# Editing a minibinder against a RinA family regulator

The starting design was a helical minibinder of 63 residues, modelled with its second and third helices against a RinA family phage transcriptional regulator from Lentilactobacillus. All structures and binding outcomes here were predicted by computation, and none was measured.

Target sequence: MKTRTKRIIEEYLREYPETNRYLKERTLQIIYPYKTPDENVGGGKPQYKYDESVVYTAISLKEDKILNTLKHHRDIIDDCLDDCGEDTQMIISELYFKRHQQYTMDGLIANELIHVSRTQAFRLRDKFIQEVAEGLDIYDLSDVV

Starting design: QYFYIEDPEIREAAQAELKVANAAGDDALIDAIIDGLHAYVPDDPEARDRLTDQVMDWLEENQ

Predicted starting complex, target first:
């Protein structure tokens, strides 16, 4: 896997703990679209909320690309977390899911929070990142050959 | 791509040894080589993790 692709997946992992908050915020934007008053001044256009039935709001929620992308990323990362070992879960959680990382990789090993060598720990991390990339259908074109 | 050892003689020697160790599947030797490289990076834990990350990336790209 190319370093660029790895950095993209790492960024998704750093965002993963916030996913449910982002889903809530986006859902409220769809239900209550009047967040910026200047965008709604004038009142000459009907808004979907004024013409709403429960059906129109449900269709907007179902078809929203931001919500669907967030759900897809969460679901793939959840599946990868469920399928990996305890050492991998500890590595991914410490490196990506904490606001304030407490341990480096060497720190995890030295404090016996994971039970692998340093090289093995980085291989477990990279394997997890690769599995997330594959679950999201993100390919390096040079790897297709 | 280089990993962050600026001295080309040290970098090229380490790369040659790492390639042989990696082909043999000798993770203990890879760790020993990385330990030797700690003298050439800042003396802090994050710099040491960055070095290992870069070595692993280089090995993946240079099989």
């Amino acid at each position: 896997m190319k370093t660029r692709t790895k950095r993209i997946i790492e960024e998704y992992l750093r965002e993963y703990p916030e996913t449910n908050r982002y889903l809530k915020e986006r859902t409220l934007q769809i239900i209550y679209p009047y967040k910026t008053p200047d965008e709604n001044v004038g009142g000459g256009k009907p808004q979907y909320k004024y013409d709403e039935s429960v059906v129109y709001t449900a269709i907007s929620l179902k078809e929203d690309k931001i919500l669907n992308t967030l759900k897809h990323h969460r679901d793939i990362i959840d599946d990868c977390l469920d399928d990996c070992g305890e050492d991998t879960q500890m590595i991914i959680s410490e490196l990506y899911f904490k606001r304030h990382q407490q341990y480096t990789m060497d720190g995890l090993i030295a404090n016996e929070l994971i039970h692998v060598s340093r090289t093995q720990a980085f291989r477990l991390r990279d394997k997890f990142i690769q599995e997330v990339a594959e679950g999201l259908d993100i390919y390096d074109l040079s790897d297709v050959v | 791509q280089y990993f962050y050892i600026e001295d080309p003689e040290i970098r090229e020697a380490a790369q040659a040894e790492l390639k042989v160790a990696n082909a043999a599947g000798d993770d203990a030797l890879i760790d020993a080589i990385i330990d030797g490289l700690h003298a050439y990076v800042p003396d802090d834990p994050e710099a040491r993790d960055r070095l290992t990350d870069q070595v692993m990336d280089w090995l993946e790209e240079n099989q």

On binder helix 2, Asp31 and Asp35 formed salt bridges with target Arg118, and Asp27 with target Arg123. On helix 3, Thr52 and Met56 lay against target Phe122, while Asp53 and Asp57 paired with target Lys6 and Arg7. Below, residues belong to the binder unless marked as the target's, and the baseline is the best design at that point.

## 1. D27N/E46H

D27N/E46H was computed to be unfavorable. Asn27 reduced the salt bridge with target Arg123 to a hydrogen bond, while His46 rested on target Thr104, which Glu46 had only grazed. The lost charge pairing may have been the cost, though the edits were not separated.

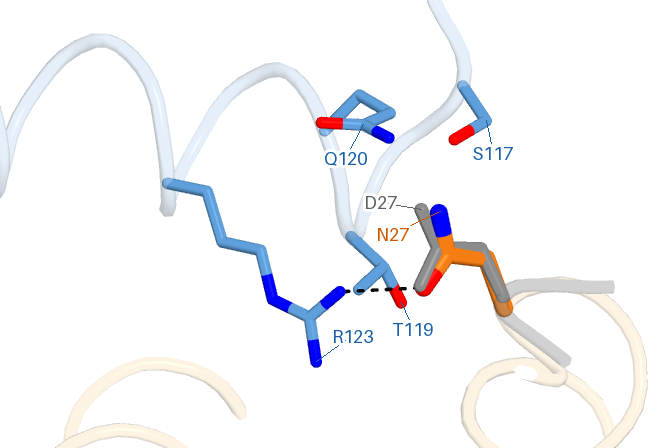
D27N beside target Thr119 and Arg123, with the old side chain gray, the new one orange and target residues blue. The close-ups each come from a single predicted structure, whose polar contacts are dashed; the description keeps to bonds found in a majority of the models.

## 2. D49Q

D49Q was computed to be strongly unfavorable. Asp49 had touched target Thr104, Met105 and Phe122 and accepted a hydrogen bond from the backbone of target Met105. Gln49 kept only the contact with target Phe122, and Pro45 left target Thr104, suggesting that this end of helix 3 had lost its anchorage.

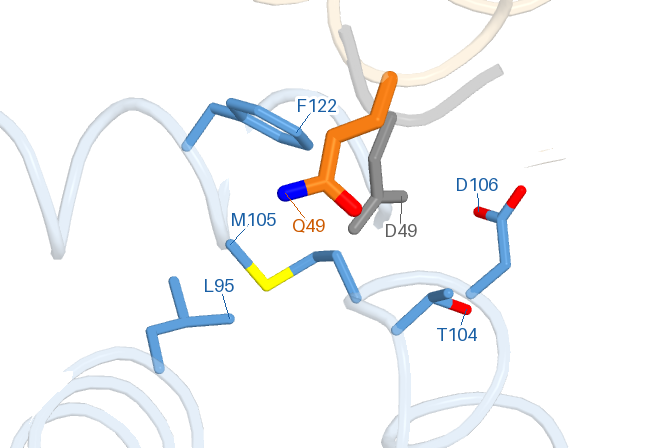
D49Q near target Thr104, Met105 and Phe122.

## 3. E46W

E46W, computed to be favorable, became the baseline. Where glutamate had hardly reached target Thr104, tryptophan lay against target Gln101, Tyr103 and Thr104. Its broad ring probably covered enough of this loop to outweigh the loss of Pro45's contact there.

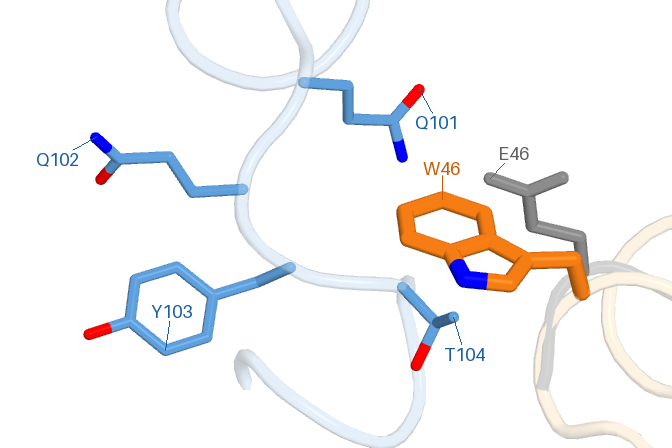
E46W at the target loop from Gln101 to Thr104.

## 4. M56F/E60D

The pair M56F/E60D was computed to be favorable and was carried forward. Phe56 kept methionine's contacts with target Thr119 and Phe122 but not with target Arg123. Asp60 lost a hydrogen bond to the backbone of target Met1, and Trp46 now also reached target Gln102. Aromatic packing against target Phe122 is a plausible source of the gain, although neither edit was tested alone.

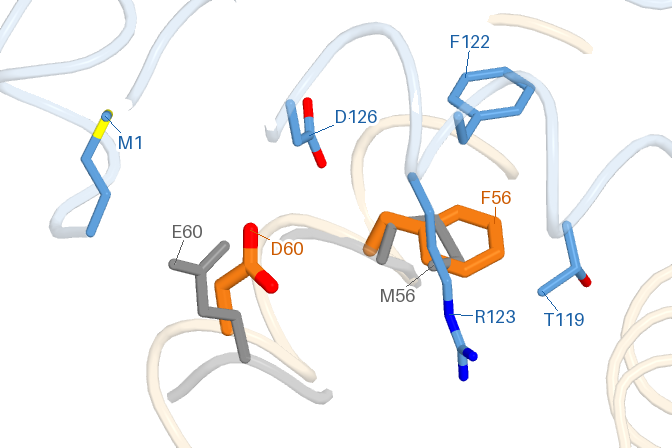
M56F/E60D with target Met1, Thr119, Phe122 and Asp126.

## 5. D31Q

For D31Q, the computed effect was strongly unfavorable. Asp31 had combined a salt bridge to target Arg118 with hydrogen bonds to that residue and to the backbone and side chain of target Thr119. Of these bonds, Gln31 retained only the last. Ile30, Ile34 and Asp35 also lost contacts, so the short carboxylate seemed to hold much of helix 2 in place.

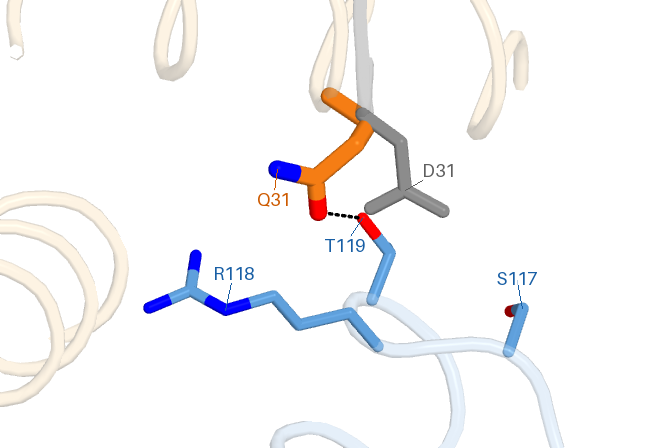
D31Q beside target Ser117, Arg118 and Thr119.

## 6. D31L/D35L

D31L/D35L was computed to be highly unfavorable. The variant could not be placed reliably on the target, leaving its contacts unknown. Leucine cannot replace the salt bridges that both aspartates had made to target Arg118, which offers a likely explanation.

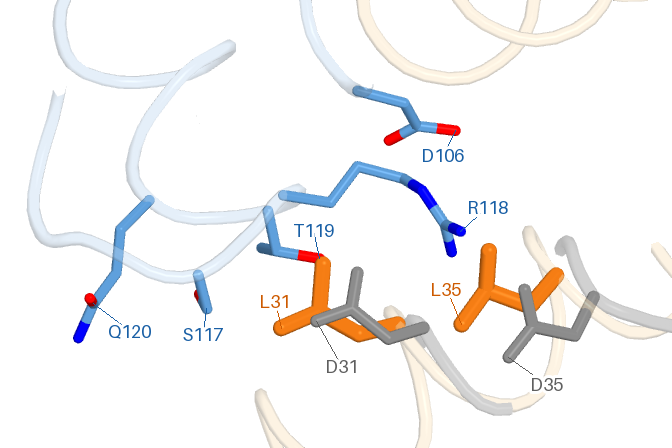
D31L/D35L laid onto the baseline's pose, near target Arg118 and Thr119.

## 7. V20A/H38F/D49Q

Together, V20A/H38F/D49Q were computed to be roughly neutral, and the baseline stayed. Position 20 made no lasting target contact with either side chain, while Phe38 settled against target Arg118. This time Gln49 preserved the contact with target Thr104 and the hydrogen bond to the backbone of target Met105. Those interactions may matter more than the charge at 49, although Phe38 could have offset a loss.

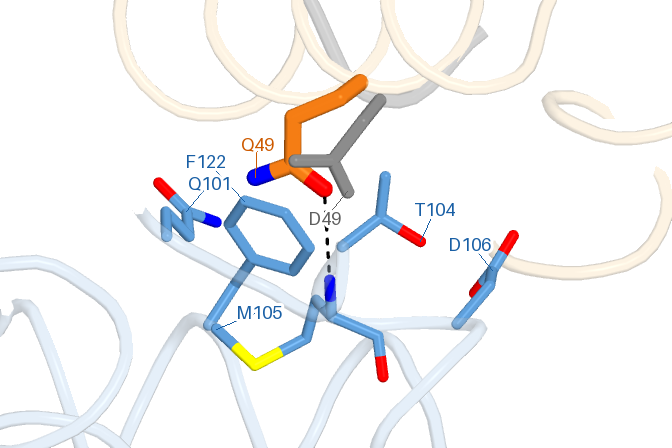
D49Q among target Gln101, Thr104, Met105 and Asp106.

## 8. Q1I/I34T/H38E

The variant Q1I/I34T/H38E was computed to be unfavorable. Thr34 exchanged isoleucine's packing against target Arg118 for a hydrogen bond, and positions 1 and 38 lost their faint contacts. Arg48 paired with target Asp106 but also approached the like charge of target Arg118. Either that repulsion or the lost nonpolar cover could have contributed.

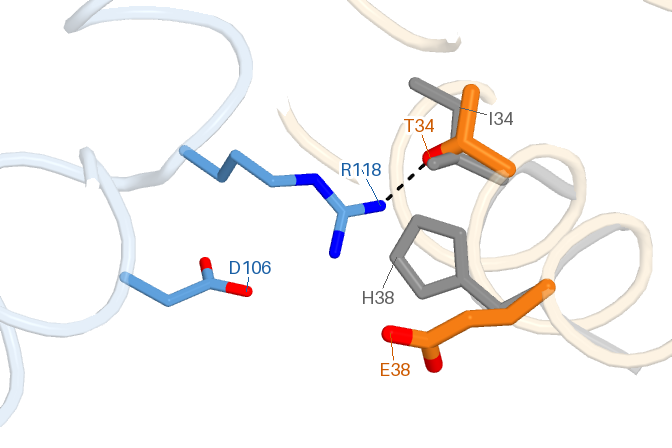
I34T and H38E near target Asp106 and Arg118.

## 9. I30L/W46Q/T52E

I30L/W46Q/T52E was computed to be unfavorable by a wide margin. Leu30 still touched target Thr119, but Gln46 gave up tryptophan's hold on the target loop. Glu52 gained a salt bridge to target Arg118 while sitting near the negative charge of target Asp106. The uncovered loop and the repulsion were both plausible costs.

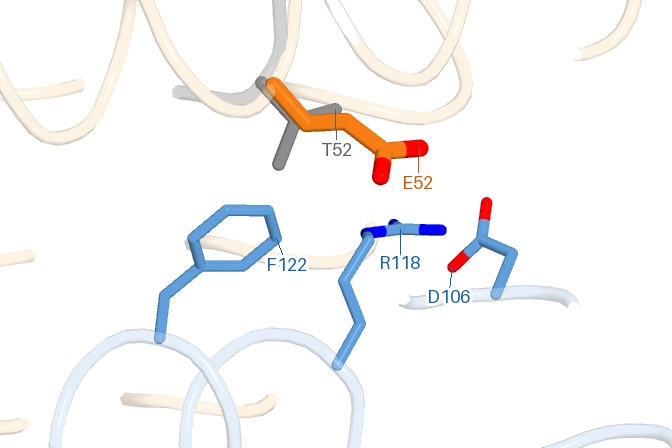
T52E with target Asp106, Arg118 and Phe122.

## 10. D35G/W46R

The computed outcome of D35G/W46R was strongly unfavorable. Target Arg118 lost its salt bridges to both position 35 and Asp31, and glycine may also have loosened the helix. Arg46 offered a hydrogen bond to the backbone of target Gln101 in place of broad ring packing. With both patches altered, the loss could not be assigned to either.

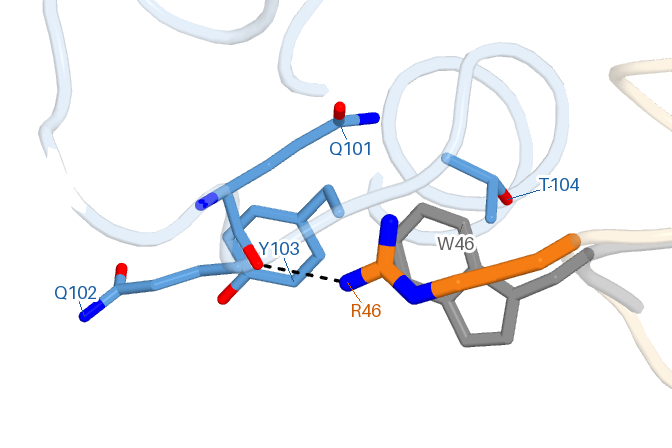
W46R beside target Gln101, Gln102, Tyr103 and Thr104.

## 11. F56M/D57E

F56M/D57E was computed to be unfavorable. Met56 regained contact with target Arg123, and Glu57 kept the salt bridges to target Lys6 and Arg7, though Trp46 slipped from target Gln102. Contacts at the edited positions did not explain the decline, but it was consistent with a preference for a ring at 56.

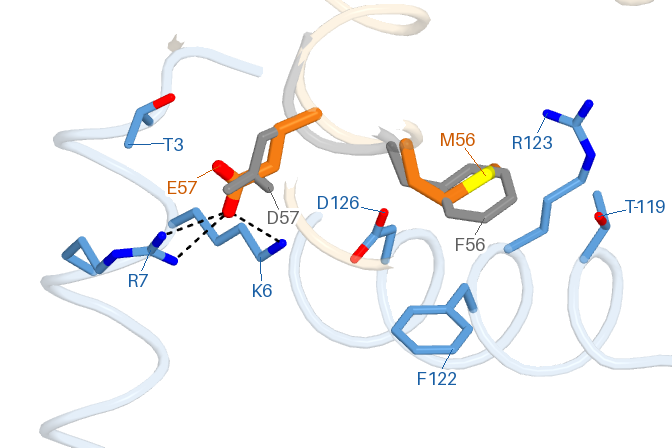
F56M/D57E near target Lys6, Arg7, Phe122 and Arg123.

## 12. N22W/I34Y/D53W

The combination N22W/I34Y/D53W was computed to be highly unfavorable. Trp22 replaced a hydrogen bond to target Arg123 with packing, and Tyr34 stayed against target Arg118. Trp53 lost the salt bridge to target Arg125 but reached target Leu95 and Met105. Asp31 also lost its backbone hydrogen bond with target Arg118, so the added bulk may have disturbed the fit.

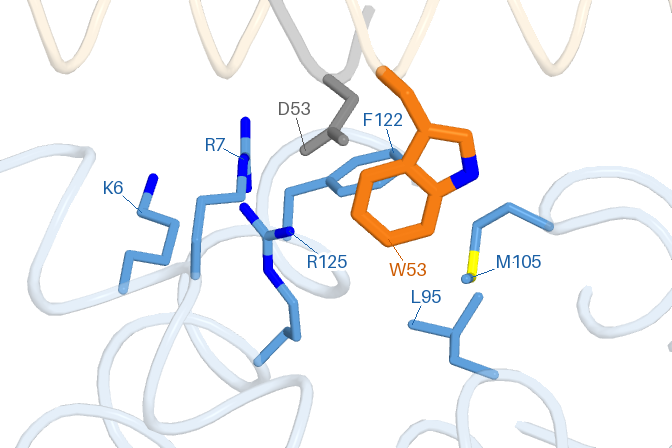
D53W among target Leu95, Met105, Phe122 and Arg125.

## 13. W46E/F56M

W46E/F56M, which restored two starting residues, was computed to be unfavorable. Glu46 merely brushed the target loop that tryptophan had covered, and Met56 again touched target Thr119, Phe122 and Arg123. The result supported the aromatic pair without showing each ring's share.

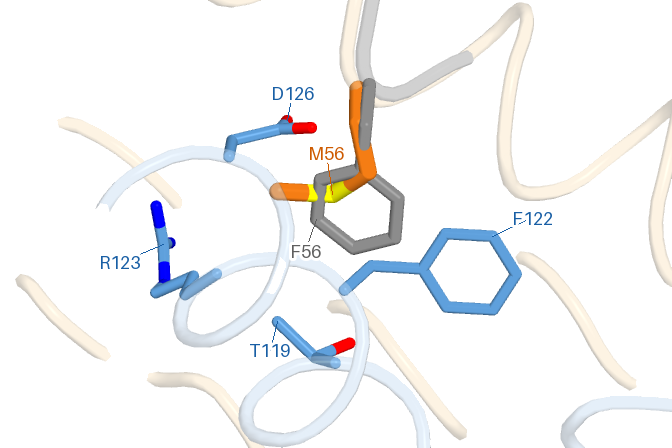
F56M with target Thr119, Phe122 and Arg123.

## 14. T52L

The single edit T52L was computed to be strongly unfavorable. Leucine touched target Arg118 and Phe122 just as threonine had, so the contacts gave no clear cause. The site may have little room for a larger side chain, or may prefer a hydroxyl group.

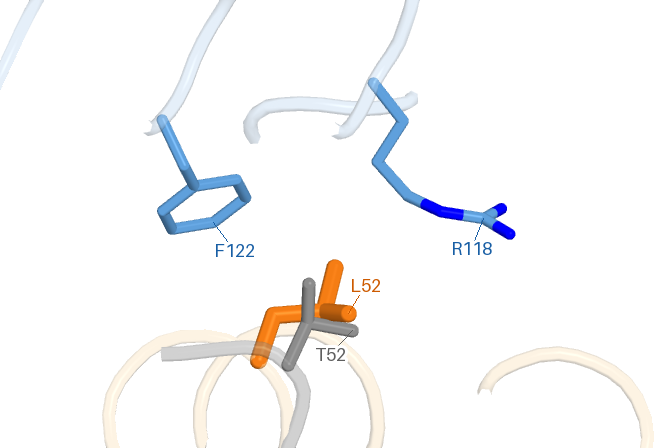
T52L beside target Arg118 and Phe122.

## 15. D53Q/F56L

For D53Q/F56L, the computed change was large and unfavorable. Gln53 turned the salt bridge with target Arg125 into a hydrogen bond, while Leu56 still met target Thr119 and Phe122. Trp46 lost target Gln102, and Glu61 its hydrogen bond to the backbone of target Thr3. Removing the ring at 56 may have mattered, but its effect was not isolated.

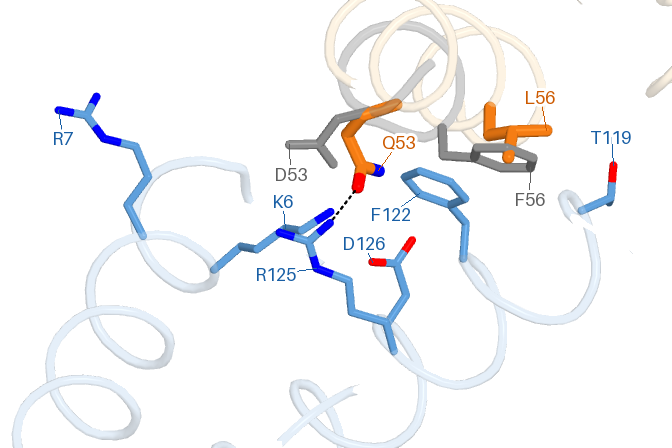
D53Q/F56L near target Thr119, Phe122 and Arg125.

## 16. N22E/T52S/D53S

N22E/T52S/D53S was computed to be favorable, and all three edits entered the baseline. Glu22 lost asparagine's hydrogen bond to target Arg123, and Ser52 kept contact with target Phe122 alone. Ser53 hydrogen-bonded to target Arg125 and removed a negative charge near target Glu10. Asp57 took over the salt bridge to target Arg125, and the backbone of Asp60 bonded to that of target Met1. The smaller side chains may have let helix 3 settle better, though no single edit could be credited.

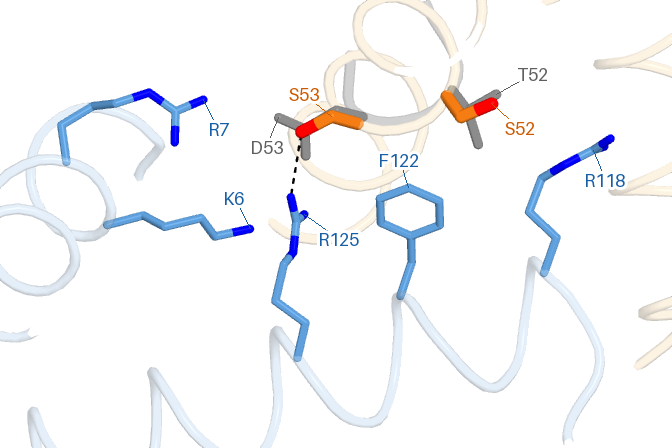
D53S and T52S with target Arg118, Phe122 and Arg125.

## 17. S53E

S53E was computed to be about neutral and was not kept. Glutamate lost serine's hydrogen bond and only skimmed target Phe122 and Arg125. That bond therefore seemed dispensable, perhaps because Asp57 already engaged the same arginine.

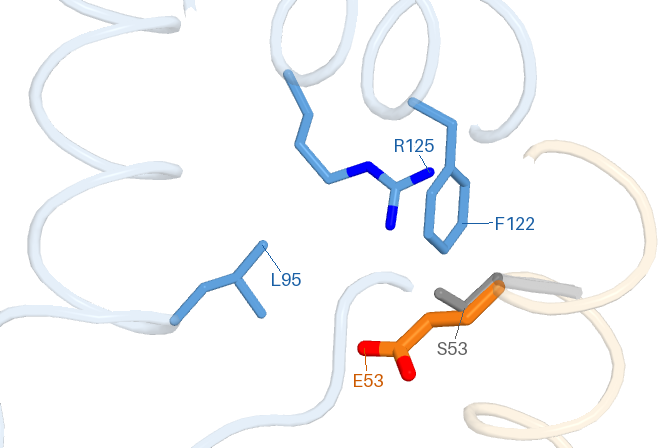
S53E near target Leu95, Phe122 and Arg125.

## 18. P45A

With P45A, computed binding was essentially unchanged, and the baseline stood. Proline and alanine each made only glancing contact with target Thr104, suggesting that position 45 contributed little.

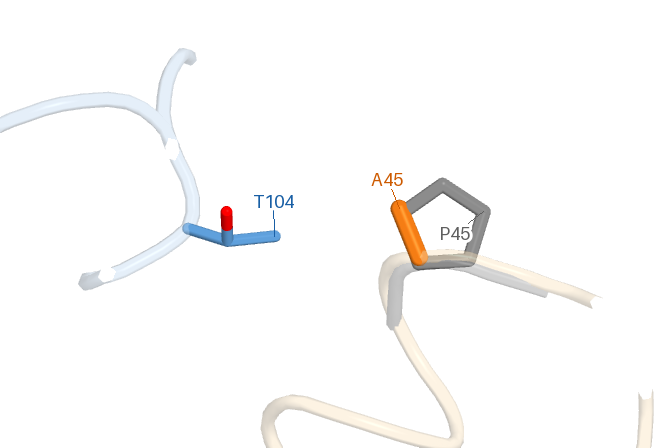
P45A beside target Thr104.

## The resulting design

The best design was variant 16, which carried N22E/E46W/T52S/D53S/M56F/E60D relative to the start. It was computed to be far more favorable than the starting design, and its interface was predicted with confidence.

Final design: QYFYIEDPEIREAAQAELKVAEAAGDDALIDAIIDGLHAYVPDDPWARDRLSSQVFDWLDENQ

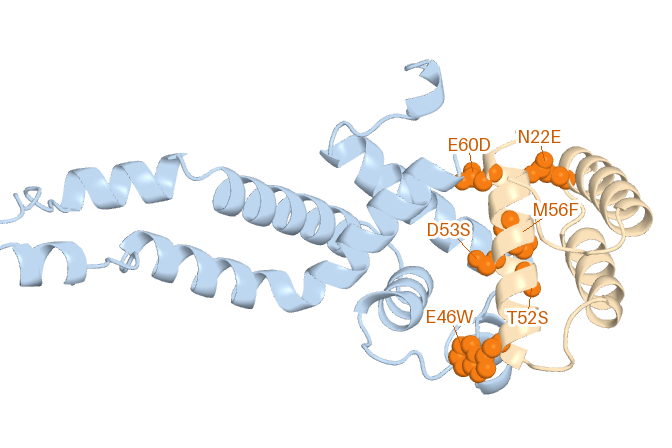
The final complex, with the target pale blue, the binder pale orange and side chains that differ from the start as orange spheres.

## What this target wants from a binder

On helix 2, the predictions favored acidic side chains facing target Arg118 and Arg123. The evidence was clearest for Asp31, with Asp27 and Asp35 in support and Ile30 and Ile34 supplying nonpolar contact.

On helix 3, they favored tryptophan at 46 over the target loop from Gln101 to Thr104, and a hydrogen bond from position 49 to the backbone of target Met105. Combined edits pointed to a small hydroxyl side chain at 52 and phenylalanine at 56, both against target Phe122. Position 53 accepted serine or glutamate, while Asp57 paired with target Lys6, Arg7 and Arg125.

The predictions argued against neutralizing the helix 2 aspartates, enlarging residue 52, removing the rings at 46 and 56, or placing bulky aromatics at 22, 34 and 53 together.